The target was a DUF4258 domain-containing protein.

Target sequence: MIITKHAQKRLKERCGLNKKASERLAKLAYEHGIKHNETTGNLRKWVDSQYFYNETANNIRLYGDKAFIFSDYKLITVLQIPHNLVKYVKRRA

Starting nanobody, numbered sequentially along the chain: QLQLVESGGGLVQAGGSMRLSCAASRNSNVYYYGWHRQAPGKQRELVAKIGGGLIYYADSVKGRFTISRDNTKNTVYLQMNSLKVEDTAVYYCAARSYSPARLYWGQGTQVTVSS

Predicted starting complex, target first:
């Protein structure tokens, strides 16, 4: 899993992760994270806005309380999901 | 596959107006539409984009250009007012889909602004 310097800085700042832990978390988010088509309502609107502002992003995954912004297999950055939307980060039944 | 066809370009006097249209081949899974332009000898630049309830304009066109969409016709418009010679370019429609996440381009339409 390729991680940009910017994404590594964000993971260290927000989660205290070193490079190896960051790569493991990015892999988990890529493999198990919630995709755009699995979101609805205000969470989907928020995800749409991230695609709008992050032109290089083509693959956003929601995992835990964070949005992992990918360009293909490369993690570009990590964003905090707004607190009021975190409860909707789950797969639909 | 998503196809985009621009129309409405041509020759216009400085200070004039022109409306570009972009017809999309299907009503599916688009995050946003955008207009880009490329003047001779310059790199292609973003002019405006619309999607997800958001609109963006490049500083050089703010207050003069308006992007809009008609979802019933799968069509995106660029209304260009107070045109300047420096607006002369080939204008490209773009769309960004989310499944798959891809950027699609039209063939372009020429806009020429004469002084």
């Amino acid at each position: 899993m390729i991680i940009t310097k910017h994404a590594q800085k964000r993971l260290k700042e927000r989660c205290g992760l070193n490079k190896k832990a960051s790569e493991r978390l990015a892999k988990l988010a890529y493999e198990h994270g919630i995709k755009h088509n699995e979101t609805t309502g205000n969470l989907r609107k928020w995800v749409d806005s991230q695609y709008f502002y992050n032109e290089t992003a083509n693959n956003i995954r929601l995992y835990g309380d964070k949005a992992f912004i990918f360009s293909d297999y490369k993690l570009i950055t990590v964003l905090q999901i707004p607190h009021n939307l975190v409860k909707y980060v789950k797969r639909r039944a | 596959q998503l196809q985009l066809v621009e129309s409405g370009g041509g020759l216009v006097q400085a200070g004039g107006s022109m409306r570009l249209s972009c017809a999309a081949s299907r009503n599916s899974n688009v995050y946003y539409y955008g207009w880009h332009r490329q003047a001779p000898g310059k790199q292609r630049e973003l002019v405006a984009k619309i999607g997800g309830g958001l609109i963006y304009y490049a500083d050089s066109v703010k207050g003069r250009f308006t992007i809009s969409r008609d979802n019933t016709k799968n069509t995106v418009y660029l209304q260009m007012n107070s045109l300047k010679v420096e607006d002369t370019a080939v204008y490209y429609c773009a769309a960004r889909s989310y499944s798959p996440a891809r950027l699609y381009w039209g063939q372009g339409t020429q806009v020429t602004v004469s002084s």

Every structure and outcome below was computed, and none was measured.

## Variant 1

Y32→F + G51→W + R96→Y placed a new aromatic residue in each of the binder's three binding loops (CDRs). The starting design had no reliable pose on the target, so its contacts were unknown. For predicted binding, the combination was detrimental. The variant could not be placed reliably either, and the start remained the baseline.

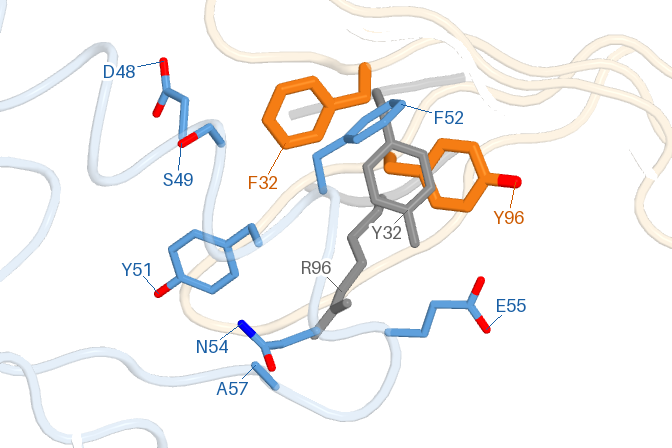
Binder R96→Y and Y32→F near target Y51, F52 and E55, with old side chains gray, new ones orange and target residues blue. Throughout, dashed lines are the polar contacts of just the one model drawn; a bond that most other predictions lack is treated as absent in the text.

## Variant 2

G51→I + G52→D gave side chains to adjacent CDR2 glycines. When these went into the binder, predicted affinity fell. The pose stayed uncertain, though losing glycine's backbone freedom may have strained the loop.

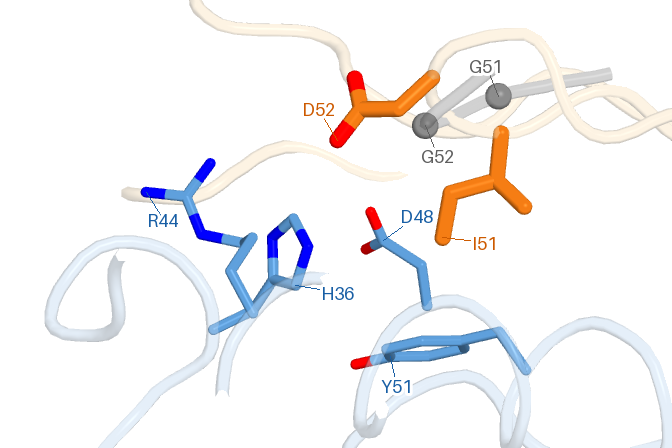
Binder G52→D and G51→I near target H36, R44, D48 and Y51, with the old binder laid onto the new pose.

## Variant 3

Y32→I + R96→S + A101→S removed a ring from the binder's CDR1 and put two serines in CDR3. The predicted result was a setback. No dependable pose emerged to explain it.

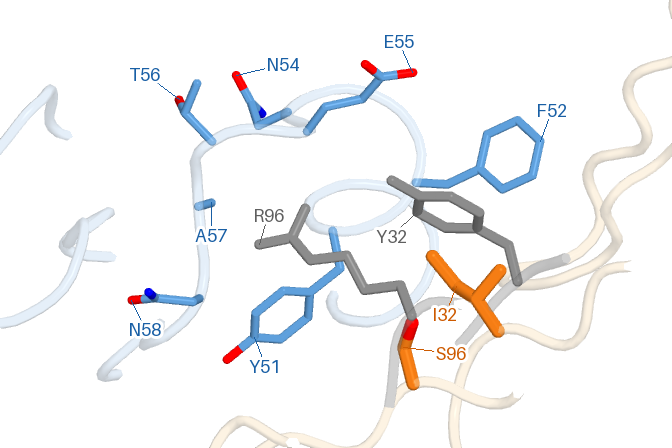
Binder Y32→I and R96→S near target Y51, F52 and E55.

## Variant 4

G51→D + L54→I + Y56→E added two acids to CDR2 and swapped a leucine for its isomer. This binder underperformed the baseline in modelled binding. With its placement unresolved, charge and shape effects could not be separated.

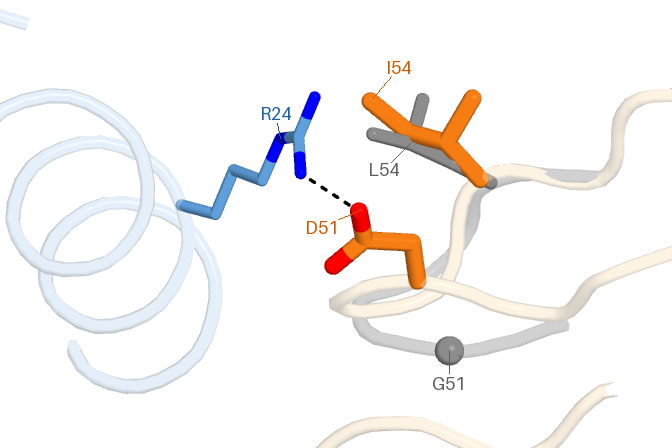
Binder L54→I and G51→D near target R24, with the old binder laid onto the new pose.

## Variant 5

G51→Y + L54→Y + R96→F added rings to CDR2 and CDR3. With these changes, the binder's computed affinity fell. There were no trustworthy contacts to show why.

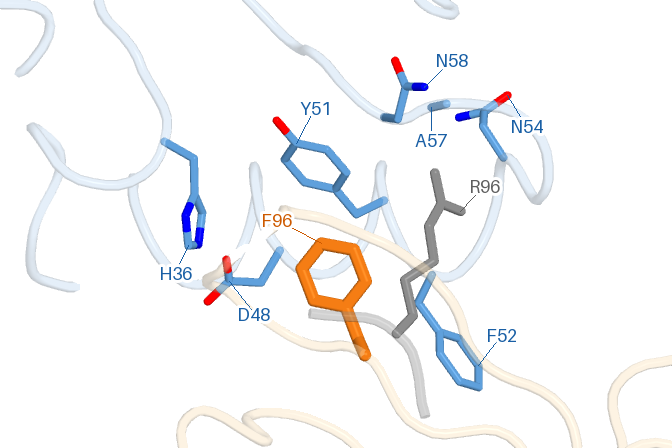
Binder R96→F near target Y51, F52 and A57.

## Variant 6

Y31→F + A101→S removed a hydroxyl from the binder's CDR1 and added one to CDR3. As far as predicted binding went, the pair was neutral. The pose remained unsettled, and neither change was kept.

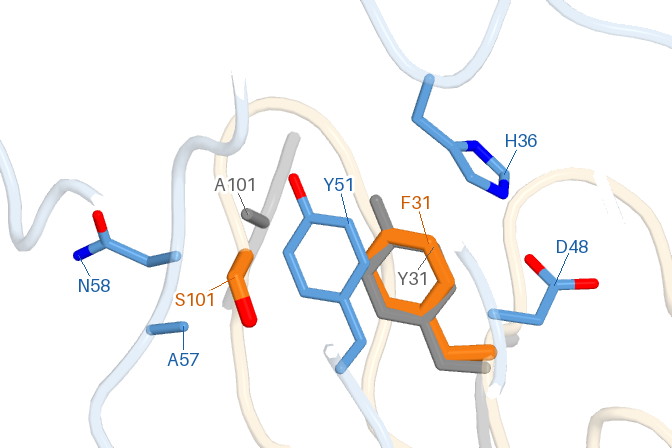
Binder Y31→F and A101→S near target H36, D48 and Y51.

## Variant 7

Y32→F + L54→I made conservative swaps in CDR1 and CDR2. When both went into the binder, predicted affinity held, perhaps because the side chains kept roughly their size. Placement was still uncertain, and the baseline stood.

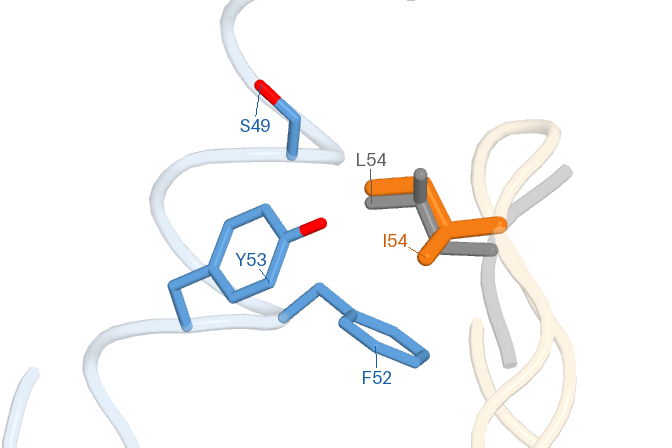
Binder L54→I near target S49, F52 and Y53.

## Variant 8

L54→V + R96→T shortened two binder side chains and removed a positive charge. In sum, the prediction was a setback. Lost reach may have mattered, but no firm pose supported that inference.

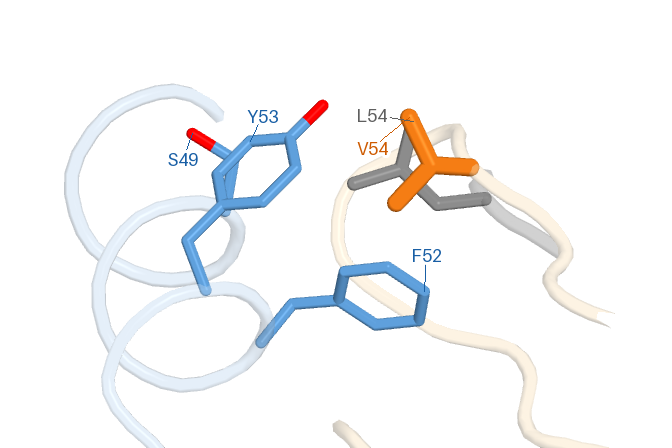
Binder L54→V near target S49, F52 and Y53.

## Variant 9

L54→T + Y56→V + R96→W trimmed CDR2 and replaced a CDR3 arginine with a bulky indole. The resulting binder was predicted to bind less well than the baseline. Its contacts were too uncertain to identify a cause.

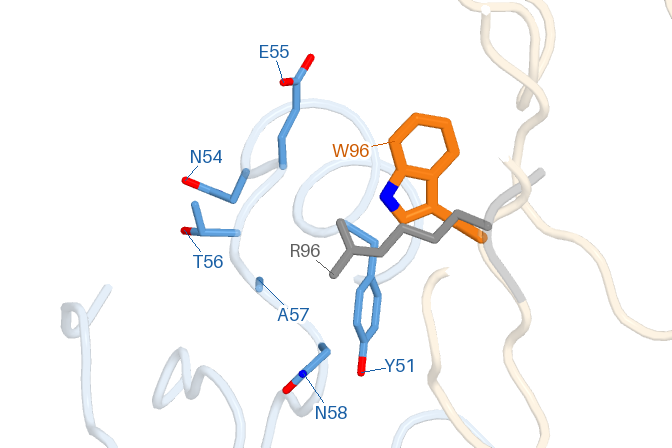
Binder R96→W near target Y51, E55 and A57.

## Variant 10

P100→D + A101→S made neighbouring CDR3 residues polar, again on the unplaced starting design. With this pair, predicted affinity rose sharply, and the variant became the baseline.

The binder now had a credible pose. Its S101 hydrogen-bonded to target H36 and Y51 and lay against the latter, while its D100 made no lasting target contact. A101→S had brought no gain alongside other changes in variants 3 and 6, so replacing the rigid proline may have let the loop position the serine. Neither change was tested alone.

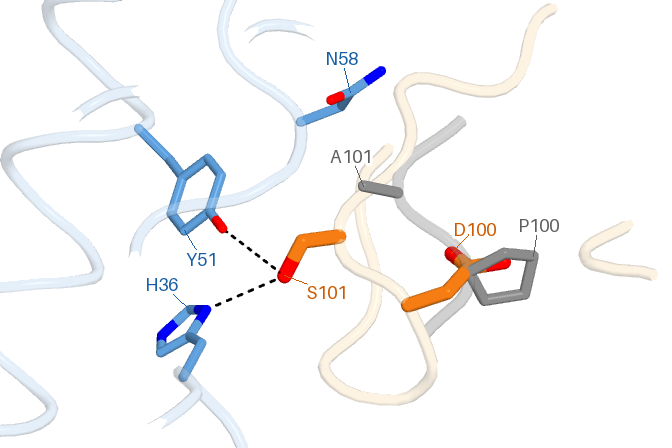
Binder A101→S and P100→D near target H36, Y51 and N58.

## Variant 11

Y32→F + R96→Y altered two binder residues that reached target E55. Binder Y32 had hydrogen-bonded to it and rested on target F52. Binder R96 had lain against target Y51 and E55 and hydrogen-bonded to the target backbone at E55 and A57.

For predicted binding, the pair was strongly detrimental, and the pose became unreliable. Phenylalanine lacks the hydroxyl, and tyrosine cannot match arginine's array of donors, so lost hydrogen bonds to this target loop were a plausible cause.

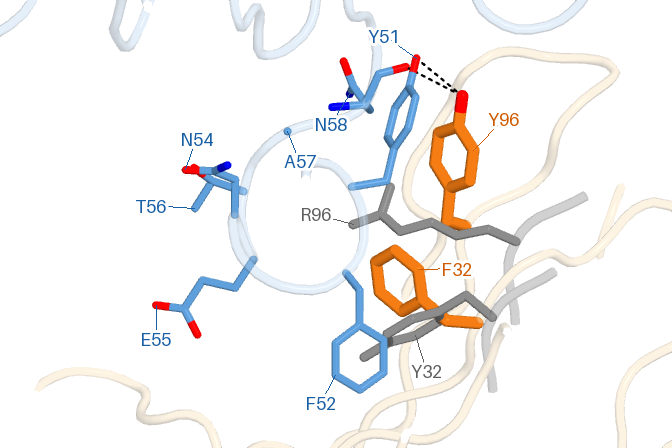
Binder R96→Y and Y32→F near target Y51, F52, E55 and A57.

## Variant 12

Y31→H + K49→V + I55→V changed CDR1 and CDR2. Binder Y31 had contacted target H36, D48 and Y51, with a hydrogen bond to the histidine. Binder K49 had formed a salt bridge with target E55, leaned on target F52 and hydrogen-bonded to its backbone. Binder I55 had only grazed that phenylalanine.

Once these changes went in, predicted affinity fell steeply. No dependable pose remained. Valine can supply neither lysine's charge nor its reach, which made K49→V a likely contributor, though it was not isolated.

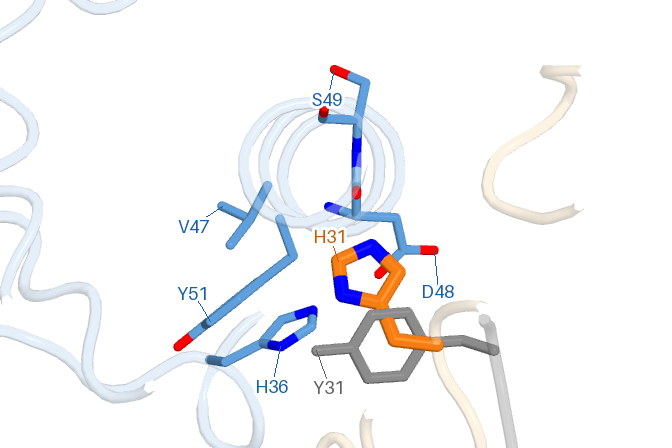
Binder Y31→H near target H36, D48 and Y51, with the variant laid onto the earlier design's pose.

## Variant 13

L54→W + S99→L enlarged two side chains. Binder L54 had nestled against target S49, F52 and Y53, while binder S99 had brushed target N37. The computed outcome was a setback.

The tryptophan met target D48, S49 and F52 but left Y53, and the new leucine still only brushed target N37. Binder R96 also stopped packing against target E55. The indole probably suited this helical patch less well than leucine.

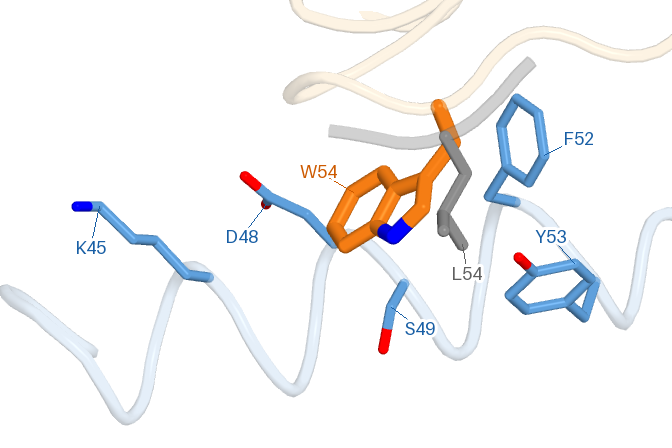
Binder L54→W near target D48, S49, F52 and Y53.

## Variant 14

Y32→L + R102→N replaced the binder tyrosine that spanned target F52 and E55, and an arginine in marginal contact with target N58. This variant trailed the baseline in predicted binding.

Binder L32 still touched target F52 but could not hydrogen-bond to E55, and binder N102 had no persistent partner. Binder R96 lost its packing against target Y51 and E55, suggesting that the ring at position 32 had helped support it.

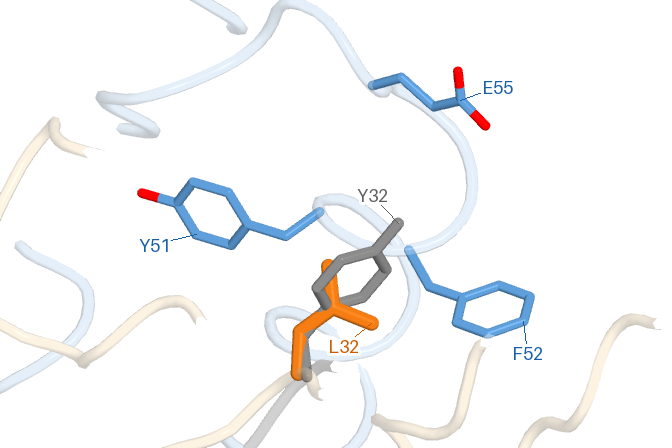
Binder Y32→L near target Y51, F52 and E55.

## Variant 15

Y31→F + G51→P changed the binder tyrosine that hydrogen-bonded to target H36 and a glycine that skimmed target F52. With both, modelled affinity fell.

Binder F31 stayed against target H36, D48 and Y51 without the hydrogen bond. Binder P51 pressed on target F52, binder Y32 shifted from that ring to target Y51, and binder R96 lost its packing against target E55. The proline may have disturbed the fit around target F52.

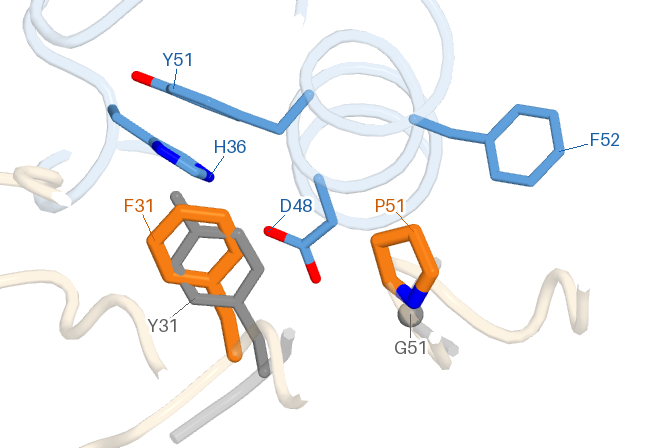
Binder Y31→F and G51→P near target H36, D48, Y51 and F52.

## Variant 16

Y31→P + L54→I replaced the binder ring lying on target H36, D48 and Y51, and the leucine covering target S49, F52 and Y53. As far as computed binding went, the pair was detrimental.

The proline lost target Y51 and the hydrogen bond to target H36, while the isoleucine lost target S49. Binder Y32 picked up target Y51, but binder R96 no longer packed against target E55. Poorer coverage of the helical surface was a possible cause.

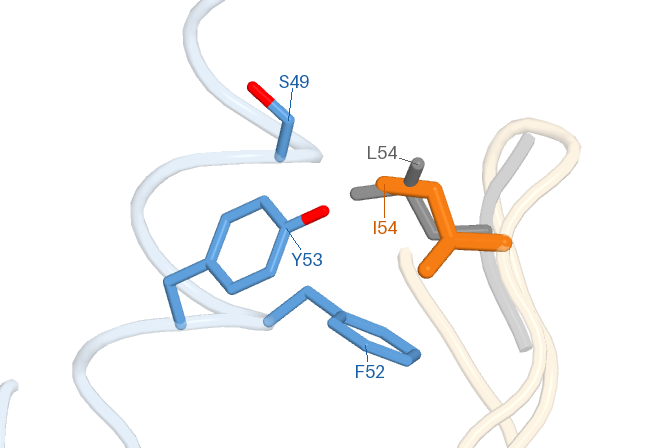
Binder L54→I near target S49, F52 and Y53.

## Variant 17

Y31→F + G52→I + Y56→D again removed the binder hydroxyl beside target H36. Binder G52 had scarcely reached target D48 and S49, and binder Y56 had rested on target F52. The prediction was a large improvement, and all three changes were kept.

Binder F31 retained the ring's packing, I52 grazed target D48, and D56 still met target F52. Binder Y98 gained a backbone hydrogen bond with target N37. Meanwhile, binder R96 lost its packing against target E55, and binder S101 its hydrogen bond to target Y51. These small shifts did not explain so large a gain, and no single change could be credited.

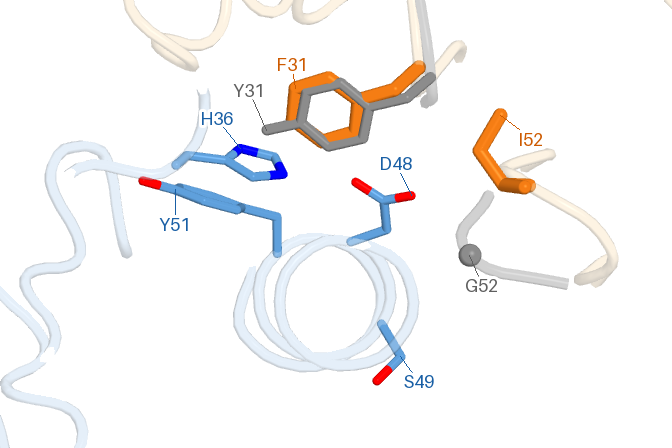
Binder Y31→F and G52→I near target H36, D48, S49 and Y51.

## Final design

Variant 17 was the best overall, carrying Y31→F + G52→I + Y56→D + P100→D + A101→S. It was predicted to bind far better than the start, with moderate confidence in its interface.

Final sequence: QLQLVESGGGLVQAGGSMRLSCAASRNSNVFYYGWHRQAPGKQRELVAKIGIGLIDYADSVKGRFTISRDNTKNTVYLQMNSLKVEDTAVYYCAARSYSDSRLYWGQGTQVTVSS

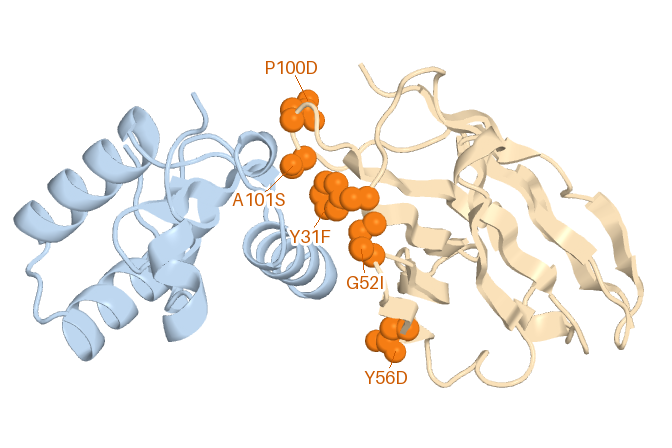
The final complex, with the target pale blue, the binder pale orange and side chains that differ from the start as orange spheres.

The predictions favored a binder that surrounded target Y51 and F52. That meant an aromatic ring at binder position 31 against target H36, D48 and Y51, another at 32 against target F52, and leucine at 54 across target S49, F52 and Y53. Position 31 did not need a hydroxyl, nor 56 a ring. Binder Y98, never varied, covered target H36, R44 and D48.

They also favored long, positive side chains facing the target's loops: binder K49 paired with target E55, binder R96 bonded to the target backbone at E55 and A57, and binder R102 paired with target D72. In CDR3, they favored aspartate over proline at 100 together with a small hydrogen-bonding serine at 101.

Every variant that replaced binder K49, G51 or R96 fared worse, as did those with tryptophan at 54 or no aromatic ring at 31 or 32. The predictions favored avoiding these changes, although each was only tested in combination.